Mutational analysis of a minibinder against V-type proton ATPase subunit E

The target is subunit E of a bacterial V-type proton ATPase.

Target sequence: MADKVSSKILADAEKQVAEITAEFAEVKSRFQAELDAKKKEYAQETARLVEAEKERIRREILSEARLQARRMILEAKHEMIRESLKESRETFTKSKKYKDLLEKIVTESGKDSVILLSSKDKDTLPYPWAKKADEANISGGVIIRKGSKDSNFSIDAAVESLGEALTLELAKILFEEHPVKPAGEKMD

Starting binder sequence: SEEEDEAEDEAEEAQLLAEGMRWLRRRFGGSKDPILIQLATFIIKVAVARYIERRARANRLRRAQ

Predicted starting complex, target first:
Amino acid sequence: MADKVSSKILADAEKQVAEITAEFAEVKSRFQAELDAKKKEYAQETARLVEAEKERIRREILSEARLQARRMILEAKHEMIRESLKESRETFTKSKKYKDLLEKIVTESGKDSVILLSSKDKDTLPYPWAKKADEANISGGVIIRKGSKDSNFSIDAAVESLGEALTLELAKILFEEHPVKPAGEKMD
Amino acid sequence: SEEEDEAEDEAEEAQLLAEGMRWLRRRFGGSKDPILIQLATFIIKVAVARYIERRARANRLRRAQ
């Protein structure tokens, strides 16, 4: 009888320990599940924010690249026109038209006028009045001095007066889209 | 054909030149500087001719590929 009572007391104690252990394991499992759920929620929110920021940055980079590409194309077009202007200035002074214009201007200025030319034109022009001309610091053309008044027909003054207006208009004419008109009427 | 392309280029060159000359008359038609007028005319002619030549060359290269 005493041995069976002691065995029952020990068996009841072991059962109580097992129940407490099982309850603790359940509490721990719930706490772990709650922690895992919060980790997953943070990971999802972080991933969402990262993707949104990546898309914002991507759009900004592409927008900046497109703007820069447009600027580079526009600069190249204007450079082409400026190169044409430089070439035109250099070749214009070699033309017969240029020489005829100078002769006309000088002839119309009268005998009491002082003629000013570039050193190059003074040396190279085939006219007697060119050798008698005074030298001016100009790239071409002529300055007519009559008393205290100067009439500046230099290339330098002409270029300054034309300014960027000519460059901008040429860019408009040459690089603006021009619709092709159909030969004959095809509408309606 | 190459002949049709040349005719189109010549017609466009004339049109672009006419536009440039209309602008020159509008903007500088009152100028008494014959150097300015003739220089601007020369510049417009050269710029238009170079543009047509460059575009015609680019079109030929594109067709060759």

All structures and binding outcomes described here are computed predictions, and none has been measured experimentally.

The first variant carries I44Y, and its predicted binding to the target is diminished. In the starting design, Ile44 on the binder's second helix rests against target Leu166. Tyr44 gives up that contact and reaches target Glu169 and Ile173, while binder Val48 also meets Ile173. The larger, more polar ring probably suits this hydrophobic stretch less well than isoleucine. The starting design remains the current lead.

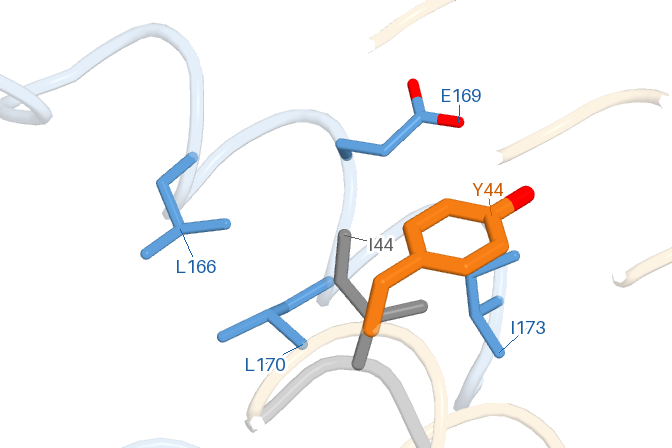
I44Y, with the old side chain in gray, the new one in orange, and target Leu166, Glu169, Leu170 and Ile173 in blue. Each close-up shows one of several predicted models, with close polar atoms joined by dashes; a bond that most other predictions lack is treated as absent in the text.

Combining Q38E and Y51M, both on the second helix, leaves the modelled stability of the complex essentially unchanged. Binder Glu38 lies against target Phe92, Lys97 and Leu101, as the similarly sized glutamine does, and forms no salt bridge with the lysine. Binder Met51 keeps target Leu174 and trades Phe175 for His178. Neither mutation is retained.

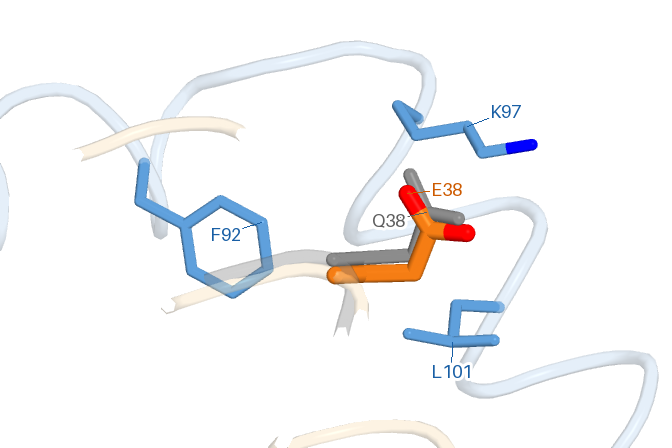
Q38E beside target Phe92, Lys97 and Leu101.

Predicted binding after A40V and F42Y is about the same. Binder Val40 touches target Leu162 just as alanine does. One turn or less along the second helix, Tyr42 keeps the phenylalanine's contacts with target Thr91 and Phe92 and exchanges Ser88 for Ser95. Both sites appear to tolerate a conservative enlargement, and the current lead stands.

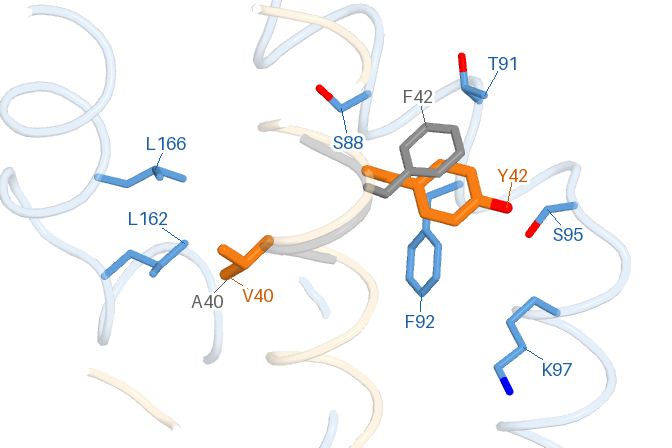
F42Y and A40V with target Ser88, Thr91, Phe92, Ser95 and Leu162.

In the variant with L39H and F42Y, predicted binding is greatly diminished. Binder Leu39 normally sits against target Phe92 and Ile155, but the mutant cannot be placed reliably on the target, so its contacts are unknown. Because Tyr42 is tolerated in the preceding variant, the likelier cause is the polar histidine entering a hydrophobic site. Both mutations are discarded.

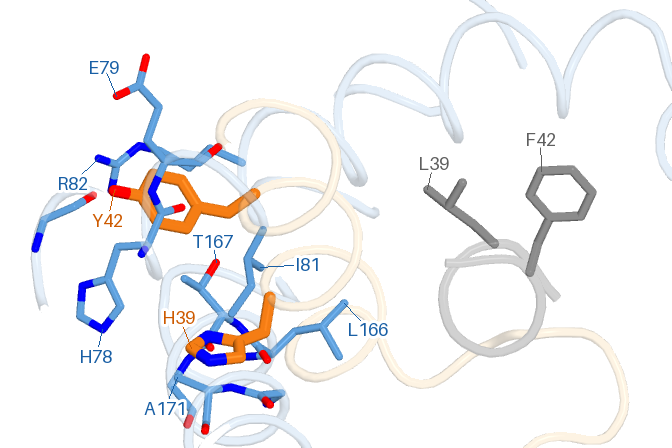
L39H and F42Y, overlaid on the current lead's pose, with target residues including Ile81, Arg82, Leu166 and Leu170.

The pair Q38G and F42D is predicted to stabilize the complex. Binder Gly38 loses the glutamine's side-chain packing and instead hydrogen bonds through its backbone to target Lys97. Binder Asp42 replaces aromatic contacts at target Ser88, Thr91 and Phe92 with a salt bridge to the same lysine. Elsewhere, binder Ile35, Leu39 and Ile44 gain target Tyr98, Arg89 and Leu170, respectively. Less bulk may let the second helix settle closer, although this variant does not separate the two mutations. It becomes the current lead.

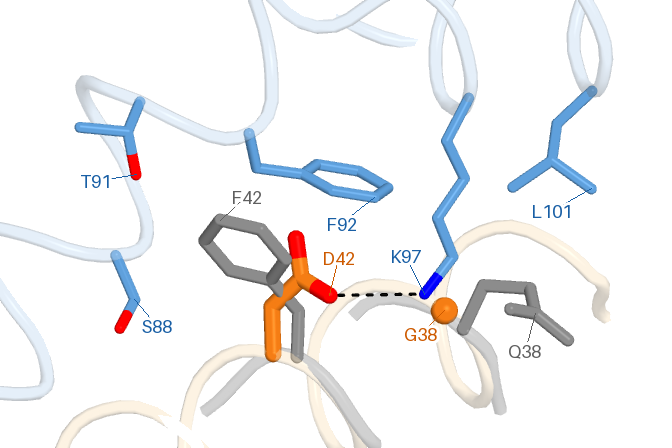
F42D and Q38G with target Ser88, Thr91, Phe92, Lys97 and Leu101.

After F28Y and A56R, computed binding is much the same. On the binder's first helix, Tyr28 stays against target Leu162 and hydrogen bonds to the backbone of Ser161, a residue the phenylalanine only touches. The bond may simply repay the cost of removing water from the hydroxyl. Binder position 56, late in the second helix, makes no lasting target contact as alanine or arginine. Neither change is kept.

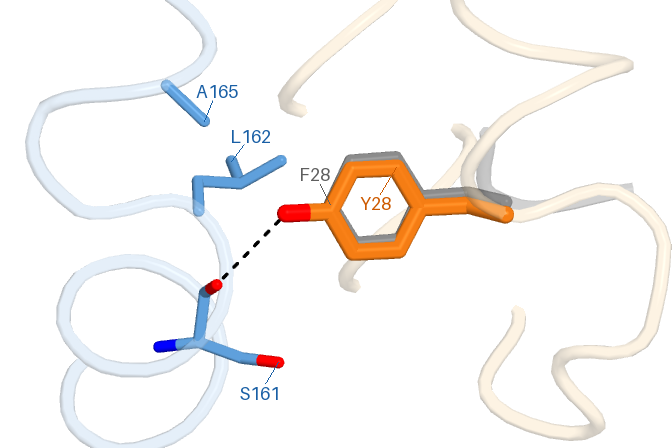
F28Y near target Ser161, Leu162 and Ala165.

With F28W and R54M, predicted binding is preserved. Binder Trp28 covers target Ser161 and Leu162 as phenylalanine does, suggesting that various aromatic rings fit here. On the second helix, Met54 retains the arginine's contact with target Met80 but loses its salt bridge to Glu83, which therefore seems dispensable. The current lead is unchanged.

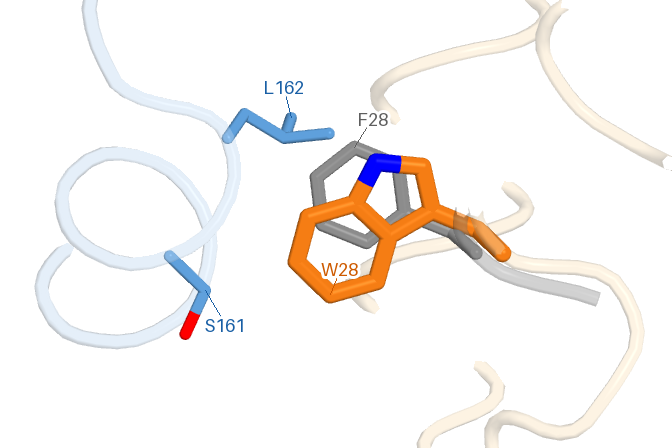
F28W with target Ser161 and Leu162.

Together, A40L and V46A destabilize the modelled complex. Binder Leu40 extends beyond target Leu162 to Leu166, while Ala46 loses the valine's contact with target Ser84 and only grazes Ser88. The first helix is also affected: its Leu16 and Glu19 leave target Ile173, which binder Ala47 now touches. Crowding at position 40 or lost packing at position 46 could account for the result, and both mutations are dropped.

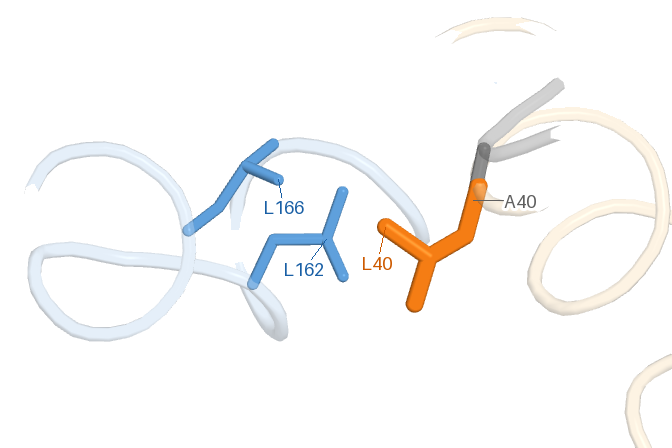
A40L with target Leu162 and Leu166.

Binding after D33I and A47F is predicted to be far weaker. In the current lead, Asp33 in the loop between the helices lies against target Phe153, and Ala47 on the second helix against target Leu170. The variant has no dependable binding position. A phenyl ring may not fit the space alanine occupies, and removing an aspartate just before a helix may cost a stabilizing cap, but neither effect is isolated. The variant is set aside.

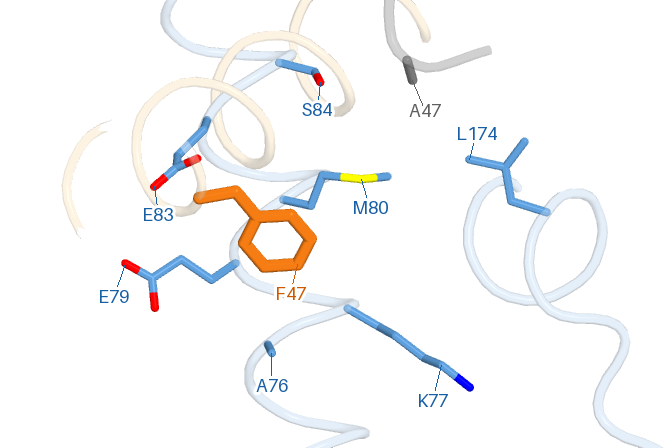
A47F, overlaid on the current lead's pose, with target residues including Met80, Glu83, Ser84 and Leu174.

The variant with D33K and G38Y shows sharply diminished predicted binding. It alters both the loop residue that meets target Phe153 and the glycine whose backbone bonds to target Lys97, and its placement is too uncertain to assign new contacts. Tyrosine may be too bulky at position 38, where glycine, glutamine and glutamate all fit. Loss of binder Asp33, shared with the preceding variant, is also a plausible cause. Neither mutation is carried forward.

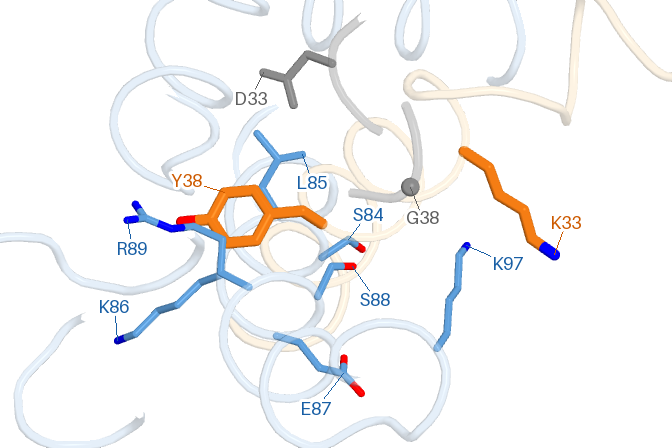
D33K and G38Y, overlaid on the current lead's pose, with target Ser84 through Arg89 and Lys97.

Introducing E19K and Y51E leaves the computed stability of the complex about where it was. On the first helix, Lys19 touches target Ile173 as glutamate does, despite the reversed charge. Binder Glu51 stays against target Leu174 and Phe175 but loses the tyrosine's hydrogen bond to the Leu174 backbone. Binder Arg55 now bonds to that backbone, which may compensate. The current lead is retained.

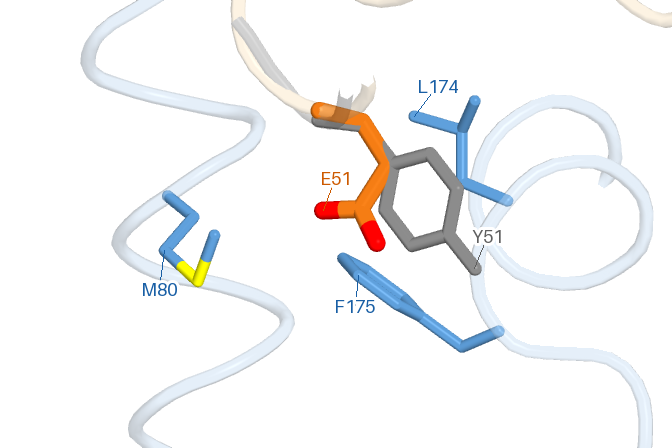
Y51E with target Met80, Leu174 and Phe175.

Predicted binding after E19D and D42F is about the same, and the pair is not adopted. Binder Asp19 still touches target Ile173. Binder Phe42 exchanges the salt bridge to target Lys97 for packing against Ser88, Thr91 and Phe92, while binder Leu39 and Ile44 lose target Arg89 and Leu170. Since phenylalanine returns at no evident cost, the earlier gain probably owes more to Gly38 than to Asp42.

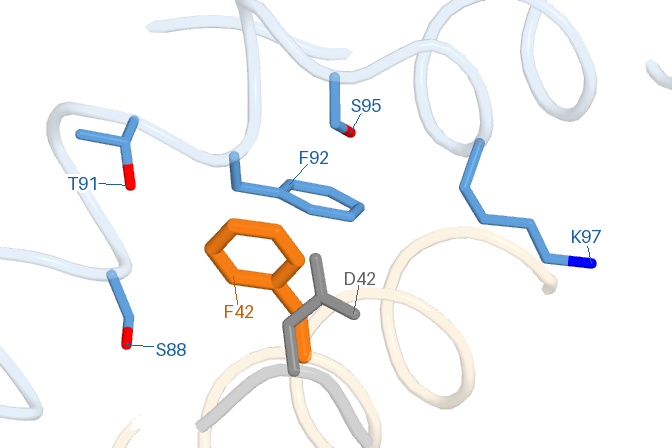
D42F with target Ser88, Thr91, Phe92, Ser95 and Lys97.

In the single mutant I43A, predicted binding is enhanced. Ile43, midway along the binder's second helix, contacts target Leu85, Ser88 and Leu166, whereas Ala43 sits against Leu166 and Leu170. Binder Phe28, Val46 and Ala47 gain target Ala165, Ser88 and Ile173, respectively, while binder Leu16 and Glu19 release Ile173 and Phe28 leaves target Ser161. The smaller, helix-favoring side chain may let the binder seat more comfortably between the target helices. This variant becomes the current lead.

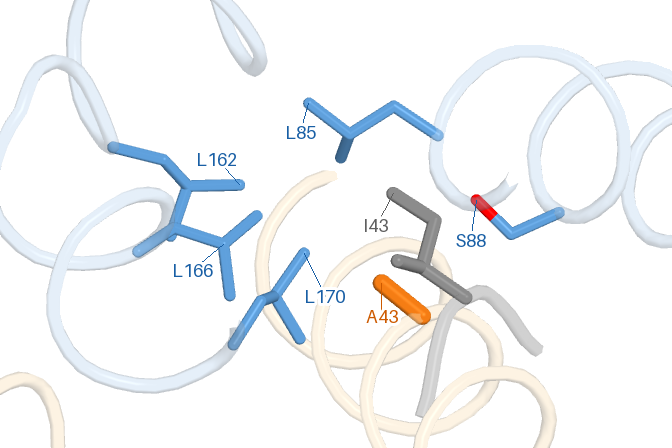
I43A among target Leu85, Ser88, Leu162, Leu166 and Leu170.

G20Q strongly destabilizes the predicted complex. Gly20, on the binder's first helix, makes only glancing contact with target Glu169, and with glutamine there the binder has no well-defined position on the target. The contacts alone do not explain so large an effect. A long side chain may collide with the target or with the binder's other helix. Glycine is kept.

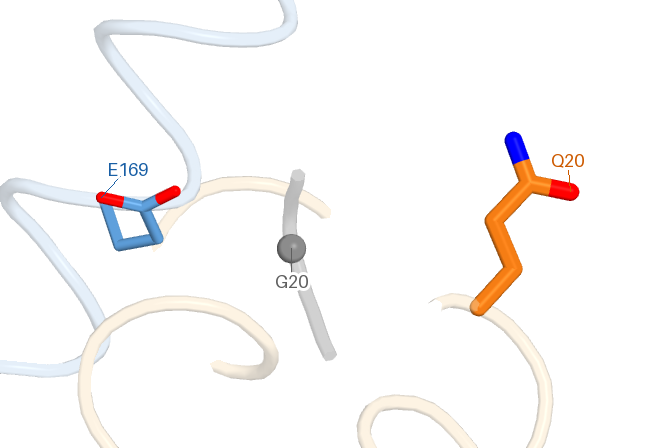
G20Q, overlaid on the current lead's pose, with target Glu169.

Binding after E12L and D42F is predicted to be stronger. On the first helix, Glu12 scarcely reaches target His178, whereas Leu12 packs against His178 and Val180. Nearby, binder Gln15 gains hydrogen bonds to the backbone of target Pro179 and Lys181. Binder Phe42 gives up the aspartate's salt bridge and lies across target Thr91, Phe92, Ser95 and Lys97. D42F brings no gain alongside E19D, which points toward the nonpolar Leu12 engaging the target loop, although Ala43 may have changed what suits position 42. Both mutations enter the current lead.

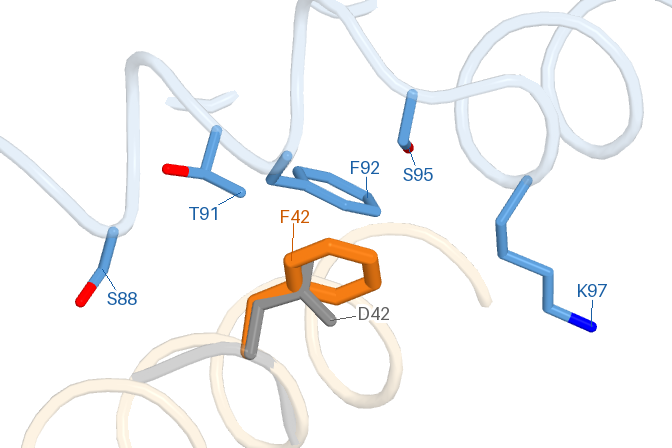
D42F in the Ala43 background, with target Ser88, Thr91, Phe92, Ser95 and Lys97.

With F42D and I44K, computed binding is diminished. Binder Asp42 keeps only target Phe92 from the ring's broad footprint, and this time forms no salt bridge to Lys97. Binder Lys44 rests on target Ile173, where isoleucine only brushes Leu170 and Ile173. Lost aromatic packing and a charge beside hydrophobic residues may each contribute. Neither mutation is retained.

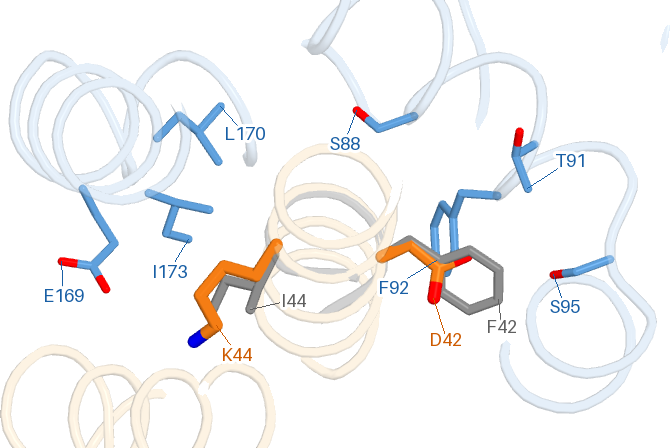
F42D and I44K with target residues including Thr91, Phe92, Leu170 and Ile173.

Q15E leaves the predicted stability of the complex essentially unchanged. Binder Gln15 hydrogen bonds to the backbone of target Pro179 and Lys181 and touches Met187. Glutamate, which lacks the amide donor, forms a salt bridge with Lys181 instead, and binder Leu12 loses target Val180. The charge pair appears to offset those losses, and Gln15 stays.

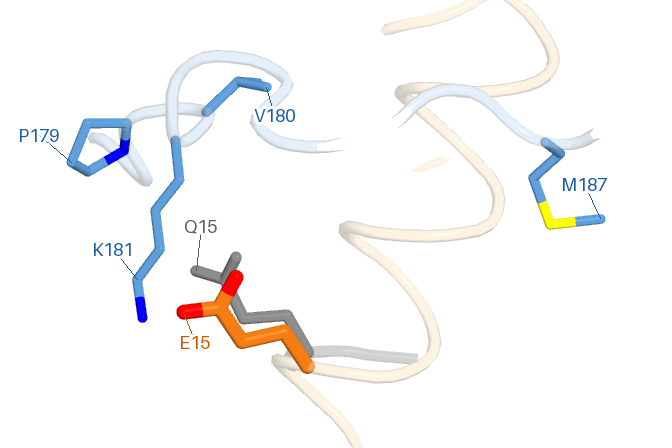
Q15E with target Pro179, Val180, Lys181 and Met187.

The best design overall is the lead established by E12L and D42F. Because position 42 returns to phenylalanine, it differs from the start only by E12L, Q38G and I43A, and its predicted binding is far stronger.

Final binder sequence: SEEEDEAEDEALEAQLLAEGMRWLRRRFGGSKDPILIGLATFAIKVAVARYIERRARANRLRRAQ

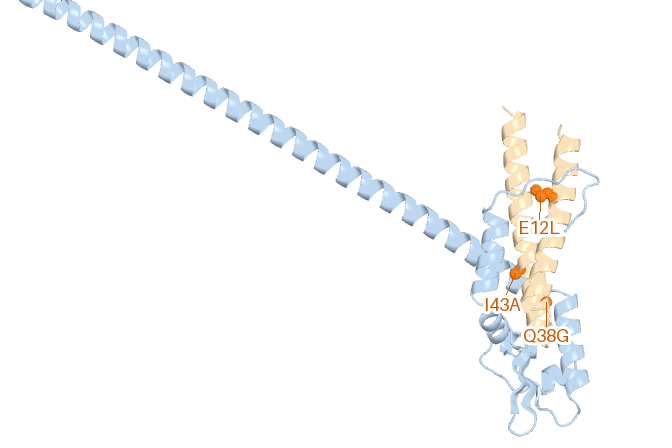
The whole final complex, with the target in pale blue, the binder in pale orange, and side chains that differ from the start as orange spheres.

The predictions favor a binder whose second helix presents a largely hydrophobic face. In the confidently modelled final interface, binder Pro34 and Ile35 cover the target patch around Ile105 and Phe153, Leu36 meets target Ala158 and Leu162, and Leu39 and Phe42 flank target Phe92. Position 39 probably needs to stay nonpolar. Position 42 accepts an aromatic ring, or aspartate where it can reach target Lys97. Between these larger residues, small side chains are favored: glycine at 38, alanine or valine at 40, and alanine at 43 and 47. Of these, only the gain from Ala43 is isolated by a single mutation.

On the first helix, the predictions favor glycine at 20, an aromatic residue at 28, leucine at 12 against target His178 and Val180, and glutamine or glutamate at 15 near target Lys181. Binder Trp23, against target Ala165, Leu166 and Glu169, and binder Arg50, paired with target Glu87, also belong to the interface but are never varied. Binder positions 19, 51, 54 and 56 tolerate the substitutions tried. The clearest change to avoid is glutamine at 20, followed by tyrosine at 44. Paired mutations also argue, less directly, against replacing Asp33, placing large side chains at 38, 40 or 47, shortening Val46, and introducing histidine at 39 or lysine at 44.